Side-chain edits in a minibinder against an NADPH-dependent F420 reductase

A binder at this site on the NADPH-dependent F420 reductase from Actinomycetes faces a chemically mixed surface. A strand offers backbone hydrogen bonds, while the helices and loops around it set hydrophobic side chains among amides and charges. Covering the hydrophobic groups is generally favorable, but polar groups buried along with them need partners to replace the water they lose.

Target sequence: MPGLNPVDSDSLAEQIQRALPGTKVVKTFCTQEQETVIDPGHIGGGDHTMFVSGDHHGAKQTAIGLLHEYGWSDVIDLGGLGNARAQEMYAHLHTAIGLALGGMGTHFGVKIVRSQDR

Starting binder, 64 residues: QSARELAKEVGLAVLLPGDSVEEAVKKYPGPEIQIVADGYEYDPESNERFIRRIAEKLAERKSN

This is the structural model for those sequences.
Amino acid sequence: MPGLNPVDSDSLAEQIQRALPGTKVVKTFCTQEQETVIDPGHIGGGDHTMFVSGDHHGAKQTAIGLLHEYGWSDVIDLGGLGNARAQEMYAHLHTAIGLALGGMGTHFGVKIVRSQDR
Amino acid sequence: QSARELAKEVGLAVLLPGDSVEEAVKKYPGPEIQIVADGYEYDPESNERFIRRIAEKLAERKSN
């Protein structure tokens, strides 16, 4: 189980942003196994969801464009960089799901099903 | 050029379990854009491929 530090009221991404005030920090690529981030199509034909958080619109659009190039079609902009906390906290849930499904290294994707998706 | 060296040039930070903010800032003194991702695995080959593919795409965008 990966450790989280910090939780609740701060995030690693926010700490990096404070340490580098002239840099446009974007938190993404973190709610999925690394090989799936760069090739989402190998699970469910790519029909699952990725997230971005950041305080700089242009930087988020750059990250979203890169995700699209890898084959992500469902990318949710969570808003400001404070929502990096949610992405970082998901690591515990992701690990728990993987263990329940068959152990470390089990491949799966998470899809946000909305009311308009049928 | 190693994947980590390319990542430094293009503003990509991949944080591994146990990394600190101080280490991240030293490894990735990001220029304009810094993408912060979490690494889940200690598999060096998987991490290298991940870092390289993202860093290469970022480099393409910066070279426009």

In the starting complex, the binder's second strand pairs with the backbone of target Lys24 and Val26. Its first strand and second helix cover target Leu12, Gln15, Ile16 and Leu20, and its third helix runs from target Gln34 and Ile38 across to Leu66, Glu69 and Tyr70. All structures and binding effects here are computed, and only experiments could confirm them. Each round edits the running best, initially the starting design, and is judged against it.

Round 1 changes Val21 to Thr and Leu58 to Ile, and predicted binding is about the same. In the binder's second helix, Thr21 keeps valine's packing against target Gln15 and Ile16 and adds a hydrogen bond to Gln15. In the third helix, Ile58 meets target Leu66 as leucine does. Contacts lost elsewhere, including the salt bridge from binder Arg49 to target Glu35, may offset the new bond. Neither edit is kept.

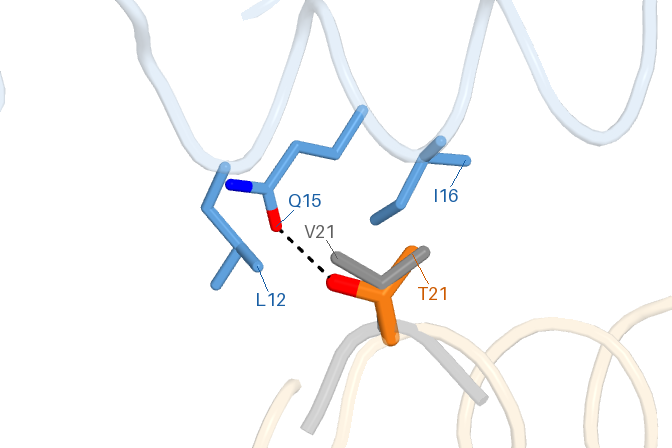
Val21 to Thr beside target Leu12, Gln15 and Ile16, with the old side chain gray, the new one orange and target residues blue. Each close-up shows one of several predicted models, with close polar atoms joined by dashes; some don't hold up in repeat predictions, and the text doesn't count them.

Round 2 combines Tyr40 to Trp with Phe50 to Asn, giving a poorer predicted binder. In the running best, loop residue Tyr40 lies against target Cys30, Ala91 and His94, and Phe50, in the third helix, sits among target Phe29, Gln34, Val37 and Ile38. The variant cannot be placed reliably and is dropped. A small amide probably suits that largely hydrophobic patch badly, although the bulkier tryptophan may also contribute.

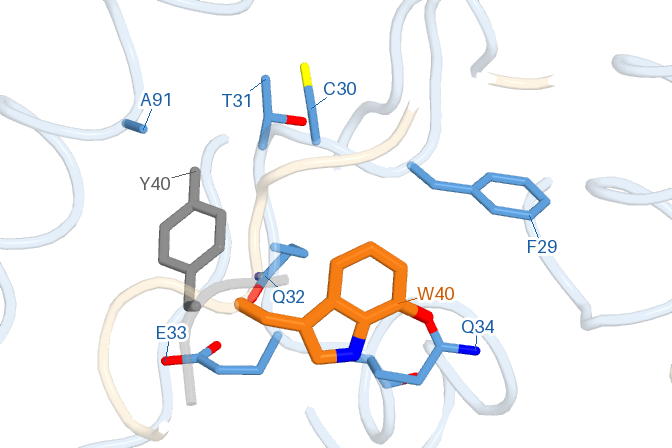
Tyr40 to Trp, with target Phe29 through Gln34 and Ala91.

In round 3, Gly39 to Ile is predicted to be tolerated, without benefit. This loop glycine has no stable target contact, and isoleucine only grazes target Gln34, apparently burying too little surface to matter. Binder Leu15 also loses contact with target Ile16, as does binder Phe50 with target Phe29. Glycine stays.

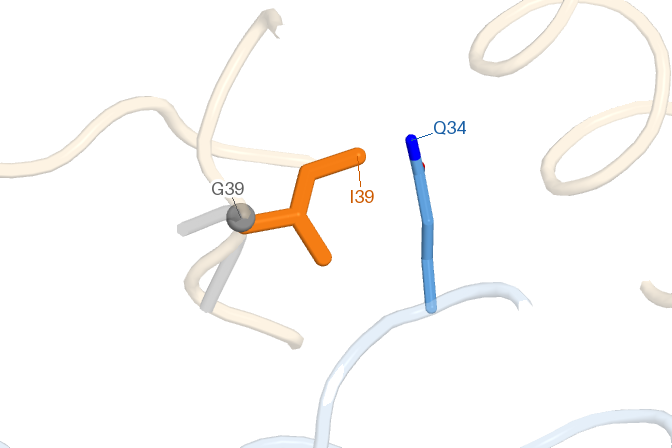
Gly39 to Ile, with target Gln34.

Round 4 changes Ala37 to Met in the second strand, and the predicted effect is neutral. Alanine touches target Phe29, while methionine also reaches target Gln34. There seems to be room for a long side chain, but the added nonpolar contact brings no evident advantage, and the edit is set aside.

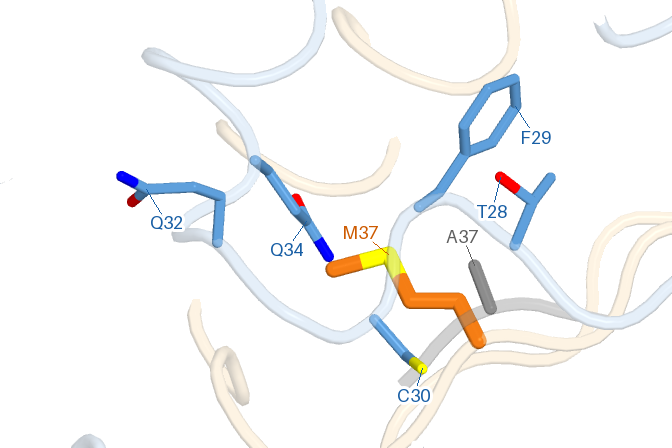
Ala37 to Met, with target Phe29, Cys30, Gln32 and Gln34.

Round 5 changes Phe50 to Ile, and predicted binding is weaker. The ring's packing against target Phe29, Gln34, Val37 and Ile38 gives way to a complex with no dependable geometry. Because this edit stands alone and isoleucine is also nonpolar, hydrophobicity by itself appears insufficient; the ring's size and flat shape probably matter. Phe50 remains.

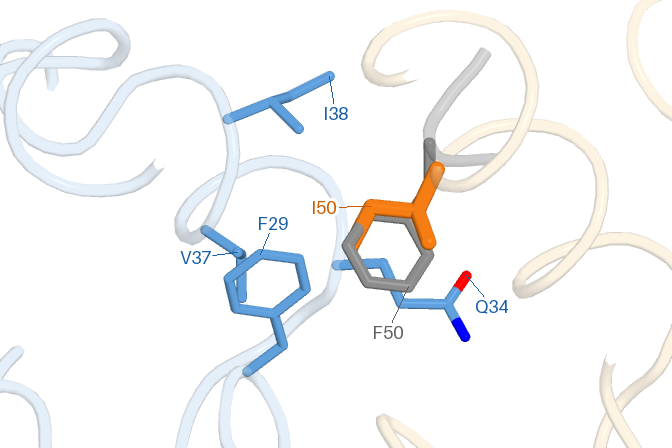
Phe50 to Ile among target Phe29, Gln34, Val37 and Ile38.

In round 6, Asn47 to Glu leaves predicted binding essentially unchanged. The asparagine, in the third helix, hydrogen-bonds to target Gln34, whereas glutamate merely brushes it. That bond therefore seems to contribute little, perhaps because water can replace it. The edit is not retained.

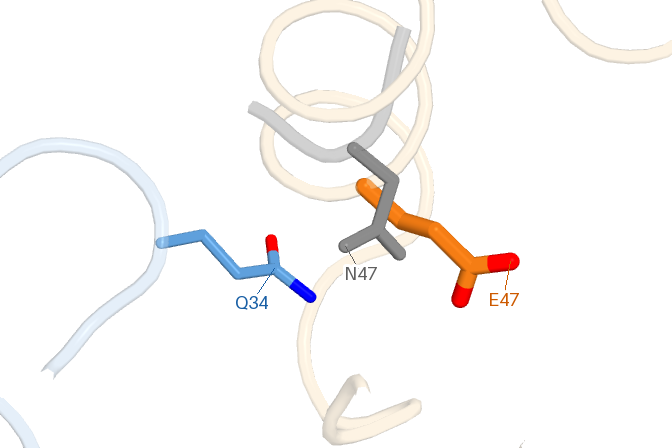
Asn47 to Glu beside target Gln34.

Round 7 brings together Gly39 to Asn, Phe50 to His and Lys57 to Tyr, for a predicted loss. Histidine makes the ring at position 50 smaller and more polar. Tyrosine removes the charge with which Lys57, lying across target Leu66 and Tyr70, forms a salt bridge to target Glu69. Either could hurt, as could replacing the flexible loop glycine, but the variant's placement is too uncertain to say. All are discarded.

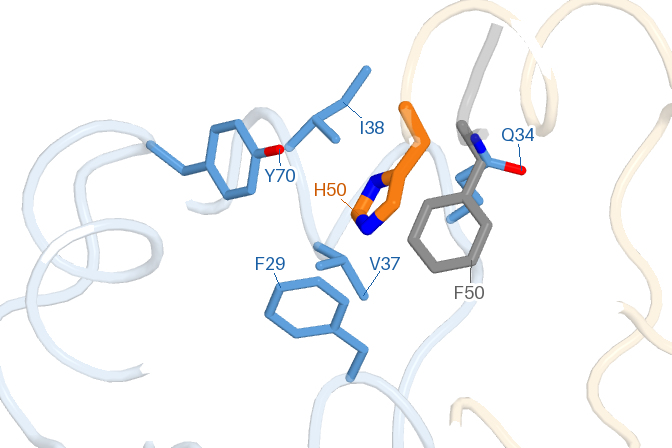
Phe50 to His, with target Phe29, Gln34, Val37, Ile38 and Tyr70.

Round 8 changes Tyr28 to Phe and Glu41 to Phe, and the predicted effect is negative. Both are loop positions: Tyr28 has only a glancing contact with target Leu20, and Glu41 has no persistent partner on the target. These contacts do not explain the result, and the variant yields no trustworthy structure of the complex. The running best stands.

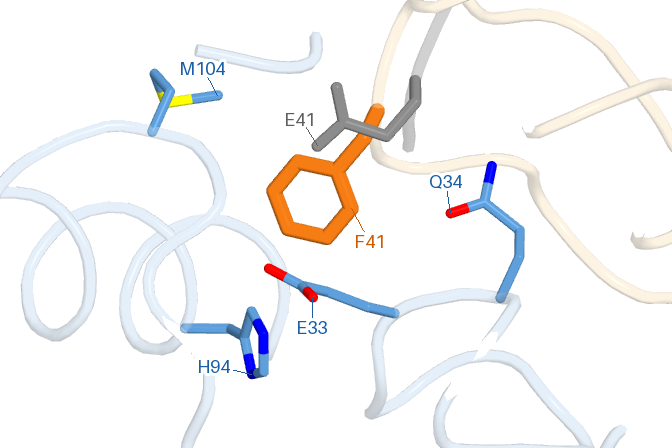
Glu41 to Phe, with target Glu33, Gln34, His94 and Met104.

In round 9, Ser46 to His with Phe50 to Val is predicted to be damaging. Ser46, in the third helix, only skims target Gln34 and Glu35. The new contacts are uncertain, but valine is probably too short to span target Phe29, Val37 and Ile38, consistent with the isoleucine result. A cost from histidine cannot be excluded, and neither edit is kept.

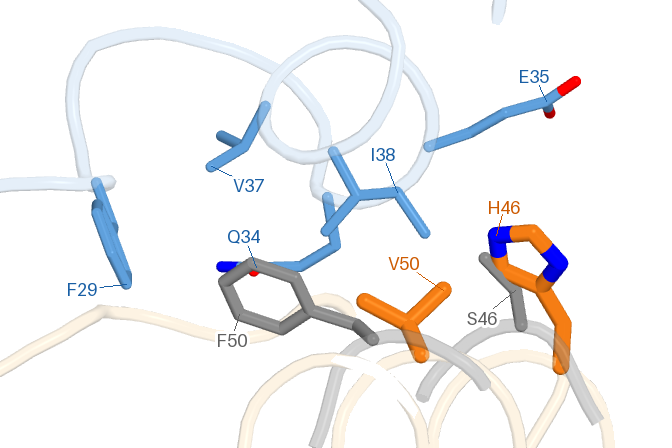
Phe50 to Val and Ser46 to His, with target Phe29, Gln34, Glu35, Val37 and Ile38.

Round 10 changes Ala37 to Lys, and predicted binding is far stronger. Lysine keeps the contact with target Phe29, extends to Cys30 and Gln34, and hydrogen-bonds to the backbone of target Gln32. Since methionine offers similar length without a gain, the likely explanation is lysine's amino group, which can donate a hydrogen bond to a loop carbonyl. Elsewhere, binder Tyr40 trades target His94 for Met104, and binder Arg49 loses its salt bridge. This design becomes the running best.

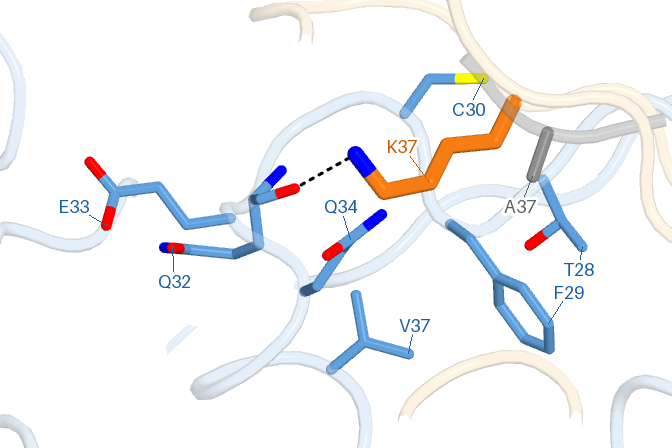
Ala37 to Lys, with target Phe29, Cys30, Gln32 and Gln34.

Round 11 changes Glu32 to Lys, Ser46 to Thr and Phe50 to Met, producing a large predicted loss. Binder Glu32 pairs through its backbone with target Lys24, so reversing its charge may introduce repulsion. Methionine removes the ring facing target Phe29, and threonine adds a branch that helices generally disfavor. With no reliable bound arrangement, these effects cannot be separated, and the variant is dropped.

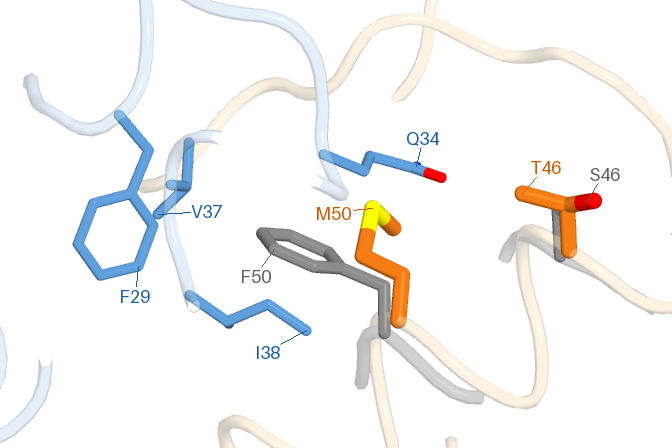
Phe50 to Met and Ser46 to Thr, overlaid on the earlier design's pose, with target Phe29, Gln34, Val37 and Ile38.

Round 12 changes binder Gln34 to Val and Tyr42 to Glu, giving a better predicted binder. Val34 preserves the backbone bonds to target Lys24 and Val26, while its packing shifts from target Val25 to Thr23. Loop residue Tyr42 rests against target Glu33 and Gln34; glutamate keeps the latter contact and bonds to that residue's backbone. Binder Ser46 also gains a hydrogen bond to target Gln34. Valine's preference for strands, the new bonds, or both may be responsible, and both edits are carried forward.

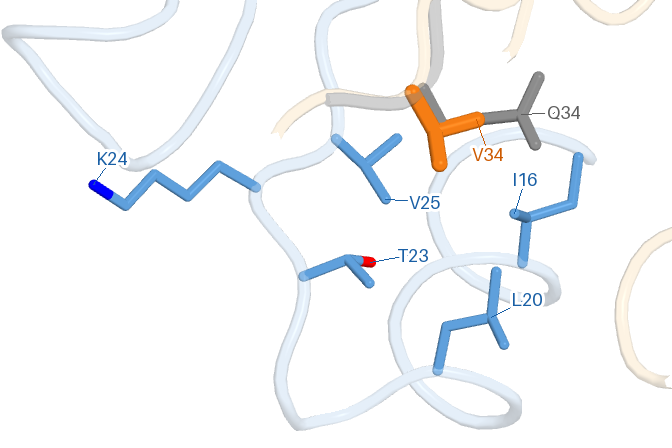
Binder Gln34 to Val, with target Thr23, Lys24 and Val25.

In round 13, Leu58 to Tyr makes no appreciable difference to predicted binding. Leucine now only lightly touches target Thr62 and Leu66, whereas tyrosine settles against Thr62. Binder Lys37 meanwhile loses its packing against target Gln34. Position 58 appears permissive, and the running best is unchanged.

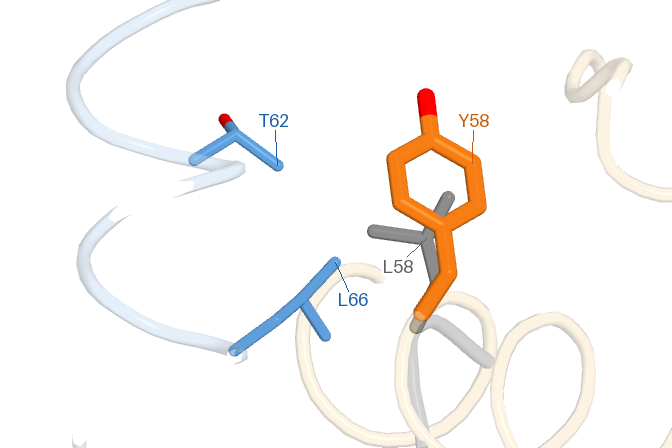
Leu58 to Tyr beside target Thr62 and Leu66.

Round 14 pairs Val10 to His with Pro31 to Ala, and predicted binding is weaker. Loop position 31 exchanges packing against target Thr23 for a backbone hydrogen bond to it. Position 10, in the first helix, has no lasting target contact in either form, so histidine may act through the binder's own fold. Binder Glu32 gains a salt bridge to target Lys24, but binder Lys57 loses its bridge to target Glu69, and binder Val21 leaves target Ile16. The cause is unresolved, and the pair is rejected.

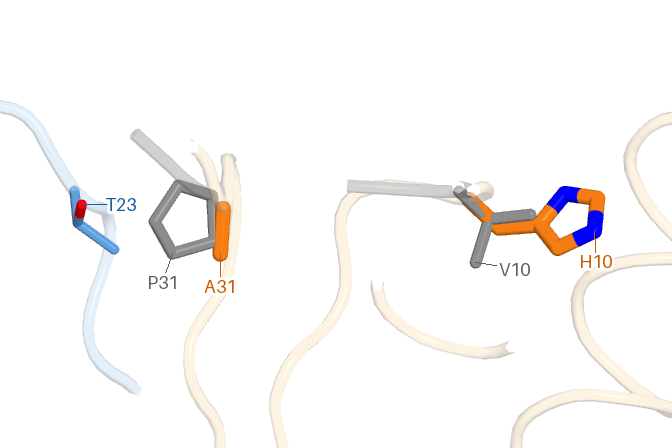
Pro31 to Ala and Val10 to His, with target Thr23.

Round 15 combines Val21 to Ile with Leu58 to Tyr, for a predicted gain. Ile21 retains valine's current contacts with target Leu12 and Ile16 and adds Gln15, while Tyr58 again meets target Thr62. Binder Asp38 picks up contacts with target Leu4 and Thr31. Because tyrosine alone is neutral in the same background, the gain probably depends on isoleucine covering more of the target helix. Both edits enter the running best.

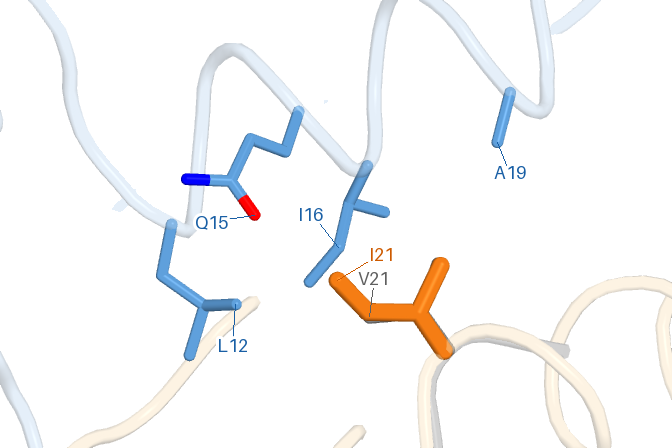
Val21 to Ile, with target Leu12, Gln15, Ile16 and Ala19.

In round 16, Leu15 to Phe, Ala24 to Leu and Pro31 to Ala are together predicted to be advantageous. In the first strand, Phe15 adds target Leu12 to the existing Ile16 contact. In the second helix, Leu24 reaches target Leu20, which alanine does not. Ala31 again trades packing for a backbone bond to target Thr23, and binder Asp38 loses its newly gained contacts. Fuller hydrophobic coverage is a plausible cause, although no edit is isolated. All are kept.

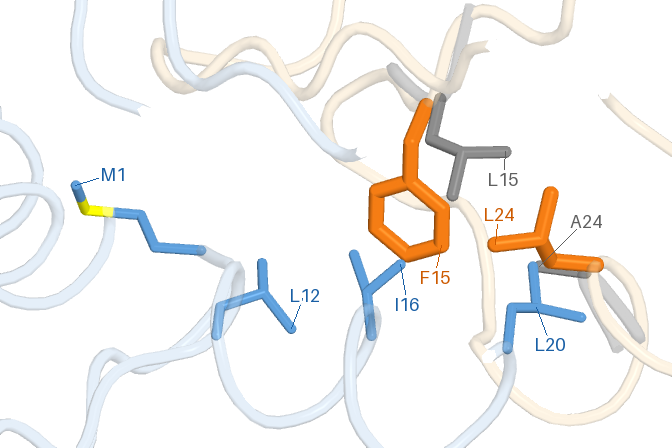
Leu15 to Phe and Ala24 to Leu, with target Leu12, Ile16 and Leu20.

Round 17 changes Leu16 to Val, Phe50 to Tyr and Arg61 to Met, giving a poorer predicted binder. Loop position 16 stays in marginal contact with target Gln34. Tyr50 keeps phenylalanine's neighbors but brings a hydroxyl to a mostly nonpolar patch. Met61, in the third helix, still touches target Gly65 and Leu66 but forfeits arginine's salt bridge to Glu69, and binder Ile54 loses contact with target Tyr70. The hydroxyl or the missing charge could explain the loss. None of the edits is adopted.

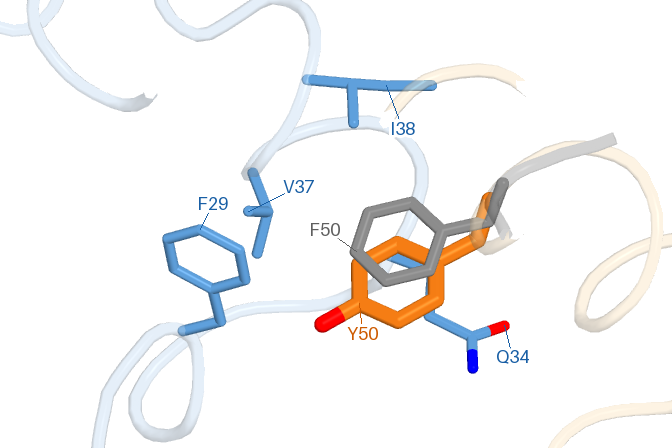
Phe50 to Tyr among target Phe29, Gln34, Val37 and Ile38.

The best design overall is that of round 16, a far better predicted binder than the start, with a confidently modelled interface.

Final sequence: QSARELAKEVGLAVFLPGDSIEELVKKYPGAEIVIVKDGYEEDPESNERFIRRIAEKYAERKSN

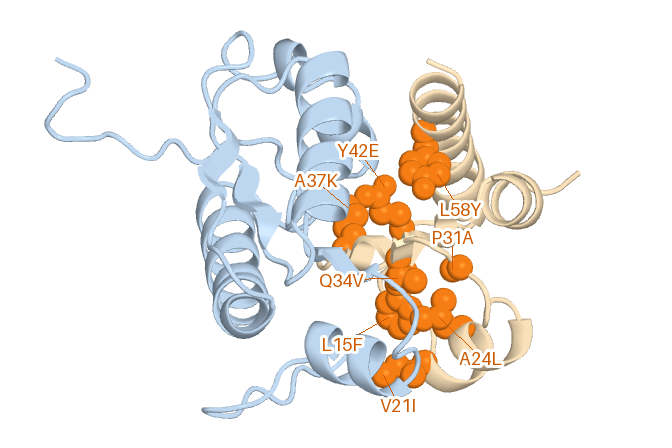
The final complex, with the target pale blue, the binder pale orange and side chains that differ from the start as orange spheres.

The predictions favor a binder whose second strand pairs with the backbone of target Lys24, Val26 and Thr28, with lysine at position 37 reaching the backbone of target Gln32. They favor phenylalanine at position 50, against target Phe29, Val37 and Ile38. Every variant replacing it is a poorer predicted binder, although only isoleucine is tested alone. Over target Leu12, Ile16 and Leu20, they favor substantial hydrophobic side chains, here Phe15, Ile21 and Leu24. Binder Val34 and Glu42 are favored as a pair, while Ala31 appears in both a predicted gain and a predicted loss, leaving its role open.

The predictions also lean toward keeping binder Lys57 and Arg61 positive beside target Glu69, though that evidence comes from combined edits. Binder positions 39, 47 and 58 tolerate some substitution without evident benefit. The changes to avoid are chiefly replacement of the phenyl ring at position 50 and, more tentatively, removal of those salt bridges or drastic edits at positions that may support the binder's fold.